The starting design is an antibody Fv modelled against a family 2 glycosyl transferase from Acetivibrio thermocellus, possibly just one domain of that protein. It sits with its heavy CDR3 along a target strand, with the other heavy loops on one side and the light loops on the other. All structures and binding effects described here come from computation, and none has been measured.

Target sequence: MYDKPLVSVIIPTFNREKLLPKTIDSVINQTYENWELLIVDDKSTDDTKKVVMDYAKKDNRIKYLLNNGNKGPGAARNFGINNCNGKYIAFLDSDDQWLKNH

Starting design: VH: QVQLLESGGKLVKPGGSLRLSCAASGFTFSNHFMIWIRQAPGKGLEWISYITSKGGRIIYADSLMGRFTISRDNAKNSLYLQMNSLRTEDTAVYYCARQEFVDIGAGELYLVISHWGQGTLVTVSS VL: DIVMTQSPLSLPVTPGEPASISCRSSQSLLHEDIGNLLEWYLQKPGQSPQLLIYLVSNRFSGVPDRFSGSGSGTDFTLKISRVEAEDAGVYYCMQSLEYPETFGGGTKVEIK

Folding the sequences together gives this model.
Amino acid sequence: MYDKPLVSVIIPTFNREKLLPKTIDSVINQTYENWELLIVDDKSTDDTKKVVMDYAKKDNRIKYLLNNGNKGPGAARNFGINNCNGKYIAFLDSDDQWLKNH
Amino acid sequence: QVQLLESGGKLVKPGGSLRLSCAASGFTFSNHFMIWIRQAPGKGLEWISYITSKGGRIIYADSLMGRFTISRDNAKNSLYLQMNSLRTEDTAVYYCARQEFVDIGAGELYLVISHWGQGTLVTVSS
Amino acid sequence: DIVMTQSPLSLPVTPGEPASISCRSSQSLLHEDIGNLLEWYLQKPGQSPQLLIYLVSNRFSGVPDRFSGSGSGTDFTLKISRVEAEDAGVYYCMQSLEYPETFGGGTKVEIK
């Protein structure tokens, strides 16, 4: 029995405590199950971290990363790329949704 | 420029052990997945194992039956393959290779094997 | 393991003429999110392999446009529109849909 390819979904985020739950739920509801979700927080000042950590407690495929480097969505994406484990990377905006079958 | 140099290949008796090393330079080693691939003399290519940039995921070919261990030391820019319980069918040139993500459009990246070292010969014979 | 079968095993080619190499997989290589996970490599005499094409038809950086790939599902083809002396070597297809990733047996292209 062989593993299917791991997909890394990277969400760069900044101050998205209200929008992020819908986006995370869309990834959880994917039919493809072999994924990891990296939420790369670009130094948010709202409850973004708390929202993500609440999800990560319930699903170990969901991970919170703090971007300690340069600010901006490009730097946050690079931080996610450099810390992912997937063979394939998909980026998802923090206010966007994956369709059920991608 | 990307350089990968394997070392440690030599003649070993069946049942023996051997550790291969791969020295990397010319790129940020800790940002790249690495892979071992072997080629028996006069034969084709065989995938062995890969390790992610930070070591968070490691996969082996089932045919190795737990005899080989891949590891990396990002501080030393080095990749390793520990080979135990060696058999004559393990005789091969062993390549280390760098993987990298290429842009495939629509905000998506795909992992390819982009650069290969020169290889090191392991001979398993009585 | 997914078995990759190449044909022909040996392909003598006159310089300037086209070449075509077939690769078949024991099961579909189609990934619903990514596409067909098929790569081509060239190992020139005395050298380590080099990547030519990824995801069936995408040329890797520095690969001449005389190389092209096509196919889907279980049947894939690498074409060289006008073979040059430097194209001699063994060509391998590889599937990356499942671990272990597996290679075809190789096609030796010889310039005659």

Numbering is sequential along each chain. Antibody residues are labelled heavy or light, and the rest belong to the target.

Heavy Gly107, Leu109 and Leu111 form backbone hydrogen bonds with target Phe91, Ile89 and Lys87 respectively, much as neighbouring strands pair in a sheet. Heavy Phe101 and Leu109 cover a hydrophobic patch around Ile81 and Ile89, while heavy Ile104, heavy Glu108 and light Ile34 gather around Tyr88. Heavy CDR1 and CDR2 meet Asn82 and Asn85, light CDR1 reaches Pro5 and His102, and light Glu101 forms a salt bridge with Lys87. Each trial is compared with the template, meaning the best design so far.

Trial 1 combines heavy Gly107Pro and heavy Tyr110Asn, and it underperforms the template in silico by a wide margin. The model no longer places the antibody reliably, so there are no new contacts to inspect. Gly107 has a backbone hydrogen bond with target Phe91, and proline, which lacks an amide hydrogen and restricts the backbone, could disrupt that pairing. Tyr110 only grazes Lys87, but its replacement may also contribute.

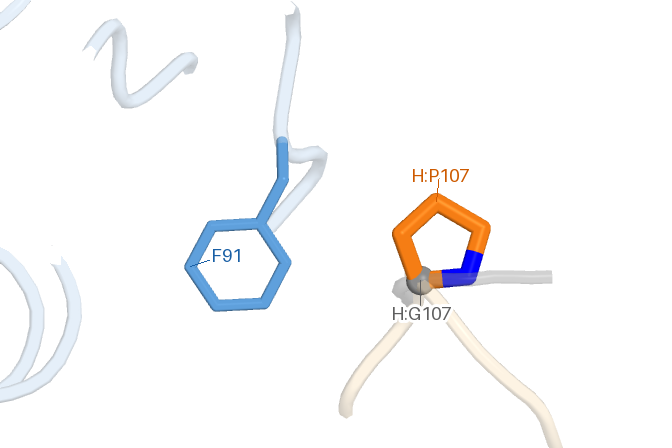
Heavy Gly107Pro with target Phe91; in the close-ups the old side chain is gray, the new one orange and target residues blue. Each close-up shows one of several predicted models, with close polar atoms joined by dashes; a bond that most other predictions lack is treated as absent in the text.

Trial 2, heavy Arg57Tyr with heavy Leu111Met, comes out about level. Position 57 trades its contact with target Leu6 for one with Asn85, and heavy Lys54 loses its hydrogen bond to the Asn82 backbone. Methionine keeps leucine's backbone bond and side-chain contact with Lys87, as is reasonable for a similarly sized nonpolar residue. The template stays.

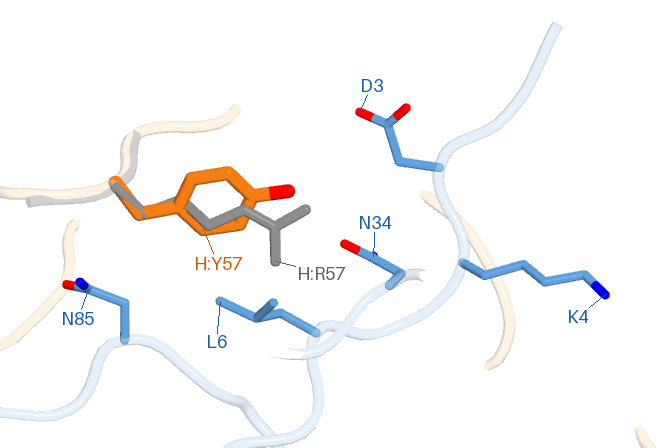
Heavy Arg57Tyr with target Asp3, Lys4, Leu6, Asn34 and Asn85.

In trial 3, heavy Phe33Pro and heavy Leu109Met together make no appreciable difference and are not kept. Proline gives up the ring's contacts with target Asn85 and Gly86, while heavy Ser53 gains a hydrogen bond to the Asn82 backbone. Met109 preserves the backbone bond to Ile89 and still covers Ile81, Ile89 and Phe91, suggesting that this site accepts more than one flexible hydrophobic side chain.

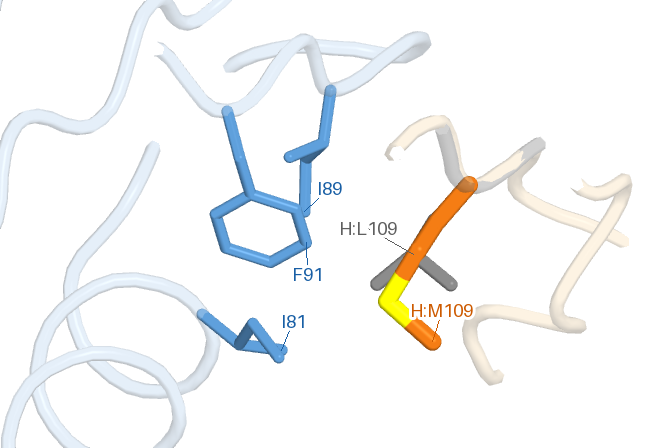
Heavy Leu109Met with target Ile81, Ile89 and Phe91.

Trial 4 makes the single substitution heavy Phe101Met, which underperforms severely in silico. The phenylalanine lies against target Ile81, Cys84 and Ile89, and with methionine there the model finds no dependable binding arrangement. Hydrophobicity alone is evidently not enough. The broad, rigid ring probably fills this patch and supports the loop in a way that a thin, flexible chain cannot.

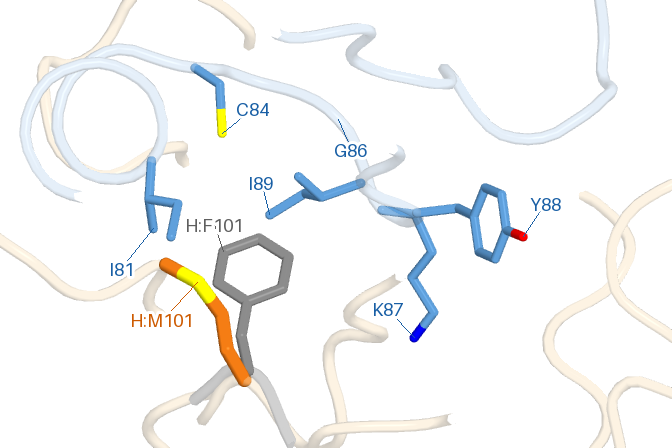
Heavy Phe101Met with target Ile81, Cys84, Gly86, Lys87, Tyr88 and Ile89.

With heavy Ala106Pro, trial 5 outperforms the template in silico and replaces it. Neither residue makes lasting contact with the target, so contacts do not explain the gain. One possibility is that proline stiffens heavy CDR3 just before the segment that pairs with the target strand, favoring the bound shape.

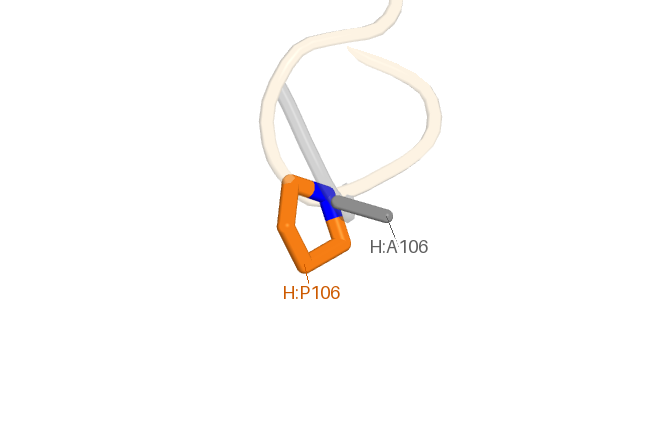
Heavy Ala106Pro, with no target residue near enough to be drawn.

Trial 6 pairs heavy Gly56Pro with light Ser96Pro and underperforms in silico. Heavy position 56 remains at the fringe of target Asn85. Light position 96 goes from brushing Pro5 and Lys87 to resting against Lys87, and heavy Lys54 loses its bond to Asn82. That same bond disappears in trial 2 without a net penalty, so backbone strain from either proline is a plausible alternative cause. Both are dropped.

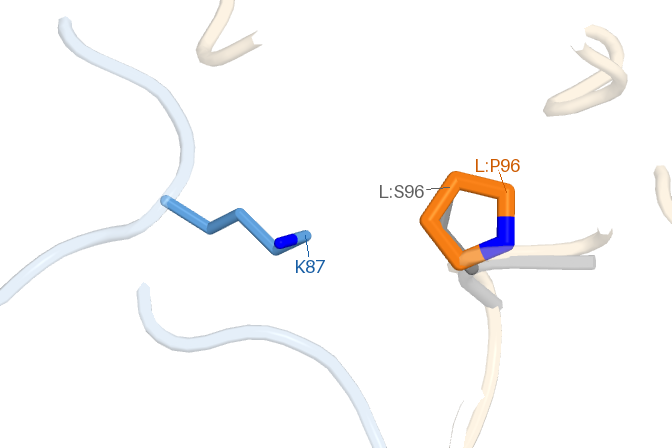
Light Ser96Pro with target Lys87.

Light Ile34Met, in trial 7, performs on a par with the template. The longer side chain keeps target Tyr88 and also reaches Pro5, and the heavy Leu111 backbone picks up a further hydrogen bond to Lys87. These additions bring no clear predicted benefit, so isoleucine stays.

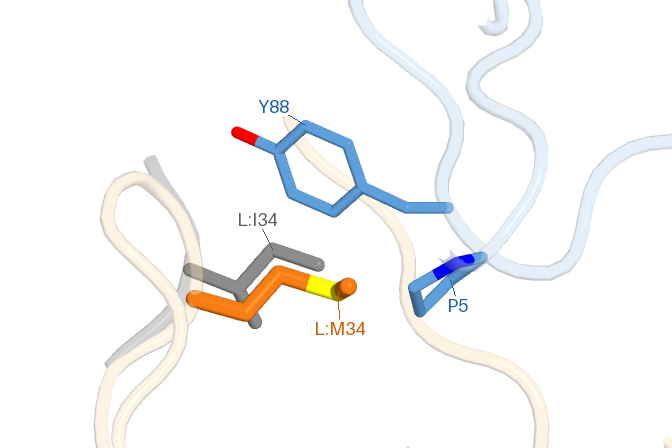
Light Ile34Met with target Pro5 and Tyr88.

Trial 8 introduces light Asp33Leu, and the result outperforms the template in silico. Where aspartate lies against target His102, leucine settles against Tyr32 and Trp98. Its neighbours engage too: light His31 hydrogen-bonds to Tyr32, and light Glu32 leans on the same residue. An aromatic surface likely suits leucine better than a carboxylate, which is costly to strip of water. Leu33 is carried forward.

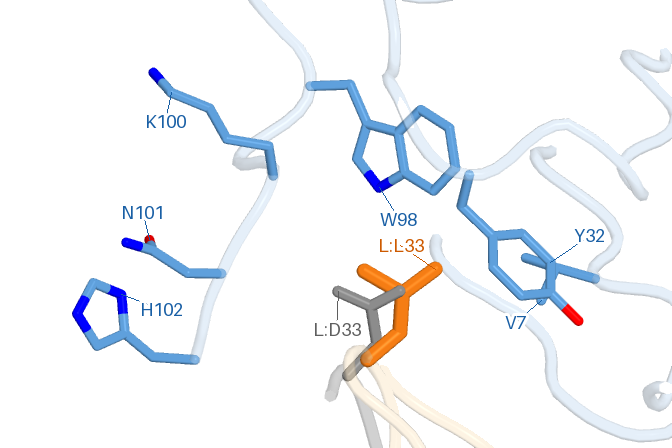
Light Asp33Leu with target Val7, Tyr32, Trp98, Lys100, Asn101 and His102.

For trial 9, the substitutions are heavy Gly107Asp and light Glu98Gln, and performance is essentially unchanged. Aspartate keeps the backbone bond with target Phe91 and adds a salt bridge to Arg77, while light position 98 only skims Asp3 in either form. The new charge pair looks attractive, but exposed salt bridges often do little more than repay the cost of displacing water. Neither substitution is adopted here.

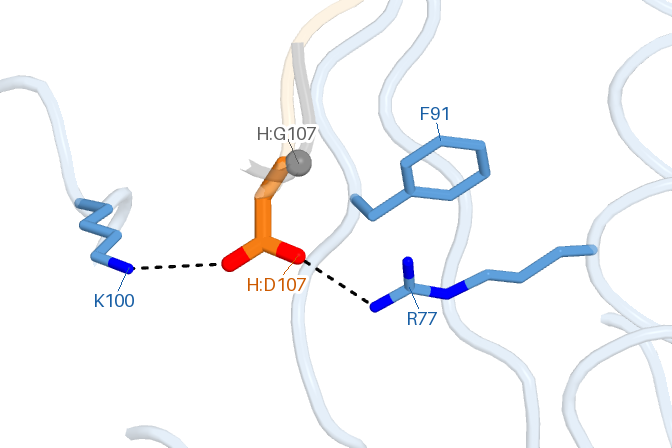
Heavy Gly107Asp with target Arg77, Phe91 and Lys100.

Trial 10 takes heavy Gly107Asp together with heavy Leu111Arg, a combination that outperforms in silico and becomes the template. Asp107 again bridges to target Arg77 and now also presses against Phe91. Arg111 retains the backbone pairing and side-chain contact with Lys87, and adds hydrogen bonds to Lys87 and the Gly86 backbone. Arginine's long stem and hydrogen-bonding tip seem well suited to a loop with accessible carbonyls.

Elsewhere, light Glu32 gains hydrogen bonds to target Thr31 and the Tyr32 backbone, and light Leu33 reaches Val7. Heavy Asn31 loses contact with Asn82, heavy Phe33 with Gly86, and heavy Thr52 loses its bond to Asn85. Comparison with trial 9 hints that arginine matters, but it is never tested alone, so the gain belongs to the pair.

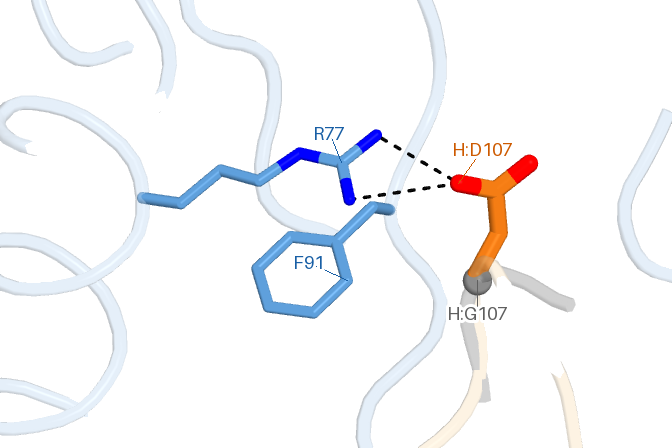
Heavy Gly107Asp with target Arg77 and Phe91.

Light His31Tyr and light Glu32Asn make up trial 11, which underperforms heavily in silico. Tyrosine still touches target Tyr32 but lacks histidine's hydrogen bond to it and its contact with Pro5. The shorter asparagine keeps none of glutamate's contacts with Thr31 and Tyr32. Light Leu33 also slips from Val7 and touches His102, although heavy Asn31 regains Asn82. Light CDR1 appears to lose its seating, and the blame cannot be divided between the substitutions.

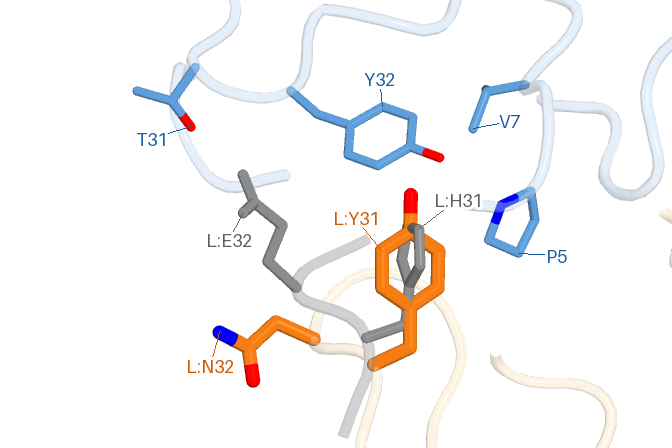
Light His31Tyr and Glu32Asn with target Pro5, Val7, Thr31 and Tyr32.

Trial 12 tests light Glu98Gln alone and ends in an approximate tie. Glutamine makes only glancing contact with target Tyr2 and Asp3, and light Tyr99 loses a backbone hydrogen bond with Asp3. Removing a negative charge near that aspartate is apparently not sufficient to help, and the template is unchanged.

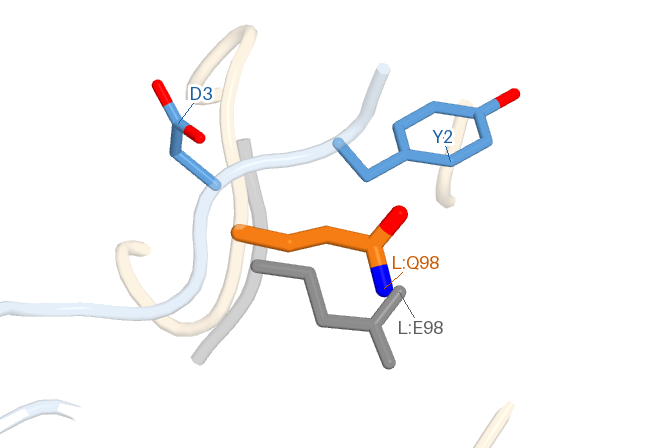
Light Glu98Gln with target Tyr2 and Asp3.

In trial 13, heavy Tyr110Ile plus light Glu98His outperforms the template in silico, and both are carried forward. Isoleucine keeps the contact that tyrosine by now makes with target Lys87, and its branched shape generally suits an extended strand. Histidine turns a marginal position into a real contact, hydrogen-bonding to Asp3 and lying against Asp3 and Lys4.

Heavy Arg111 also gains a bond to the Cys84 backbone. Light Glu32 exchanges its hydrogen bonds to Thr31 and Tyr32 for a salt bridge with Lys4, and light Glu101 loses its bridge to Lys87. Histidine's new contacts are the most visible explanation, but the isoleucine may contribute as well.

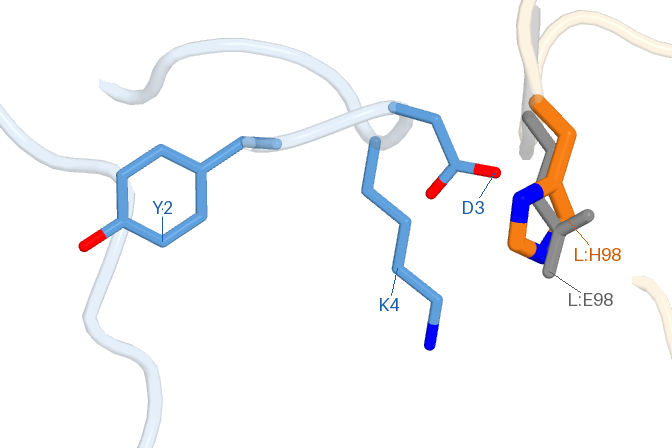
Light Glu98His with target Tyr2, Asp3 and Lys4.

Trial 14, light Glu32Ile, roughly matches the template and is not retained. Isoleucine forfeits the salt bridge with target Lys4 but stays against Tyr32. Read alongside trial 11, this suggests that covering Tyr32 may matter more here than carrying a charge.

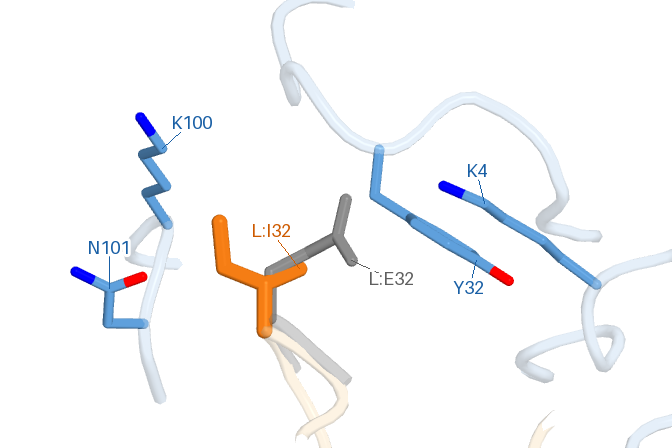
Light Glu32Ile with target Lys4, Tyr32, Lys100 and Asn101.

Performance hardly moves in trial 15, with light Leu97His. Both side chains sit at the edge of target Asp3, Lys4 and Pro5, and a new contact between light Tyr99 and Lys4 brings no evident advantage. Leucine remains.

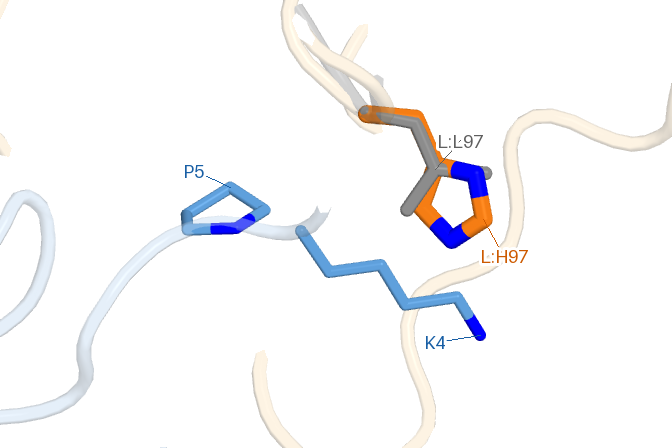
Light Leu97His with target Lys4 and Pro5.

Trial 16 combines heavy Arg111Lys with light Leu33Pro and underperforms sharply in silico. Lysine preserves the interactions with target Gly86 and Lys87 but misses the Cys84 backbone, perhaps because its tip spans less than arginine's. Proline keeps Tyr32 but gives up Val7 and Trp98 for His102, and light Glu32 loses its bridge to Lys4. This partly undoes the fit that leucine brings to light CDR1, though either substitution could drive the decline.

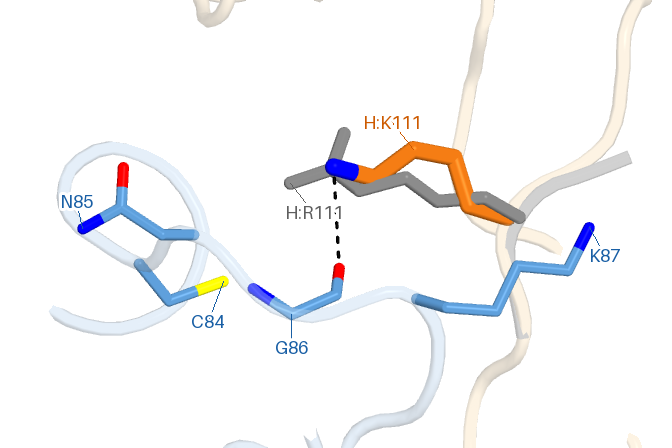
Heavy Arg111Lys with target Cys84, Asn85, Gly86 and Lys87.

Heavy Thr52Leu and light Leu97Ile, in trial 17, leave performance about where it is. Leucine makes fuller contact with target Asn85 than threonine does, but a polar loop residue probably offers it little reward. Light position 97 remains peripheral to Asp3, Lys4 and Pro5. Neither is kept.

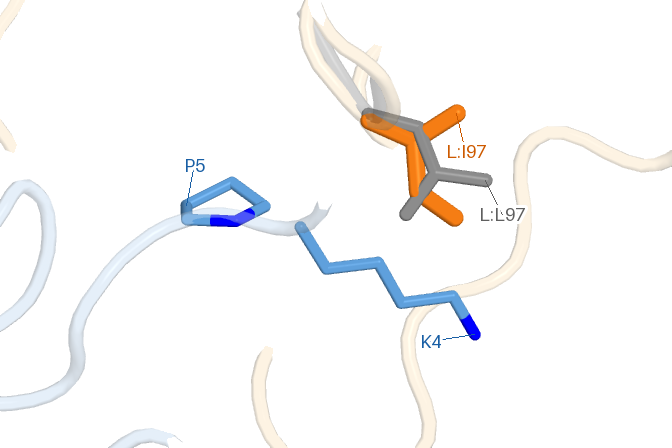
Light Leu97Ile with target Lys4 and Pro5.

Trial 18 makes heavy Arg57His and again draws level with the template. Faint contacts with target Tyr2 and Leu6 give way to an equally faint one with Asn85. As with tyrosine in trial 2, the position seems to have little influence.

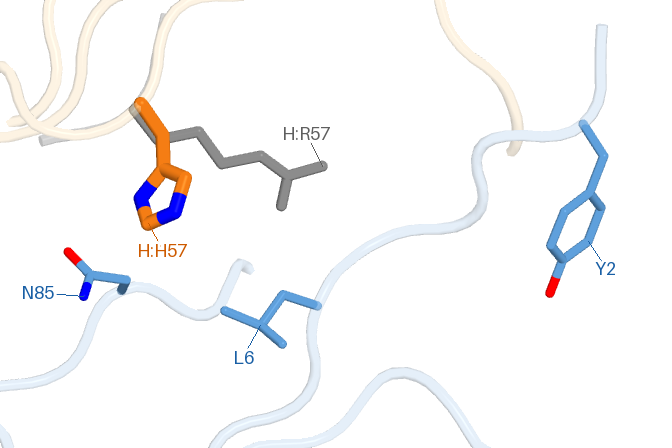
Heavy Arg57His with target Tyr2, Leu6 and Asn85.

The best design overall is the one from trial 13, which outperforms the starting design in silico by a large margin and has a confidently predicted interface. It carries heavy Ala106Pro, Gly107Asp, Tyr110Ile and Leu111Arg, along with light Asp33Leu and Glu98His.

Final design: VH: QVQLLESGGKLVKPGGSLRLSCAASGFTFSNHFMIWIRQAPGKGLEWISYITSKGGRIIYADSLMGRFTISRDNAKNSLYLQMNSLRTEDTAVYYCARQEFVDIGPDELIRVISHWGQGTLVTVSS VL: DIVMTQSPLSLPVTPGEPASISCRSSQSLLHELIGNLLEWYLQKPGQSPQLLIYLVSNRFSGVPDRFSGSGSGTDFTLKISRVEAEDAGVYYCMQSLHYPETFGGGTKVEIK

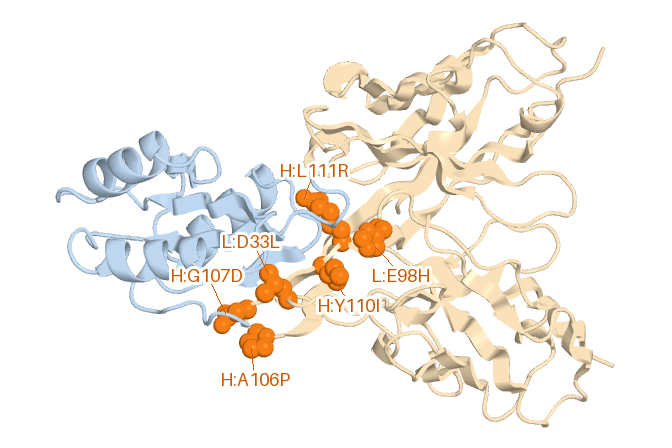
The whole final complex, with the target pale blue, the binder pale orange and side chains that differ from the start as orange spheres.

For this target, the predictions favor a heavy CDR3 that pairs backbone to backbone with Lys87, Ile89 and Phe91. The patch around Ile81 and Ile89 calls for an aromatic ring at heavy 101 and leucine or methionine at heavy 109, while heavy Ile104, heavy Glu108 and light Ile34 hold Tyr88. Proline is favored at heavy 106. So is the pairing of aspartate at heavy 107, facing Arg77, with arginine at heavy 111, reaching the Cys84 and Gly86 backbone.

On the light chain, the predictions favor leucine at 33 against Val7, Tyr32 and Trp98, with His31 and either glutamate or isoleucine at 32 covering Tyr32. Histidine at light 98, facing Asp3, does well in combination with isoleucine at heavy 110.

The clearest thing to avoid is replacing the heavy Phe101 ring with a flexible chain. Substitutions that loosen light CDR1 from the aromatic patch also look risky, as do prolines at heavy 56, heavy 107, light 33 and light 96, although these are all tested only in pairs. The substitutions tried at heavy 52, heavy 57 and light 97, on the rim of the interface, offer little predicted gain.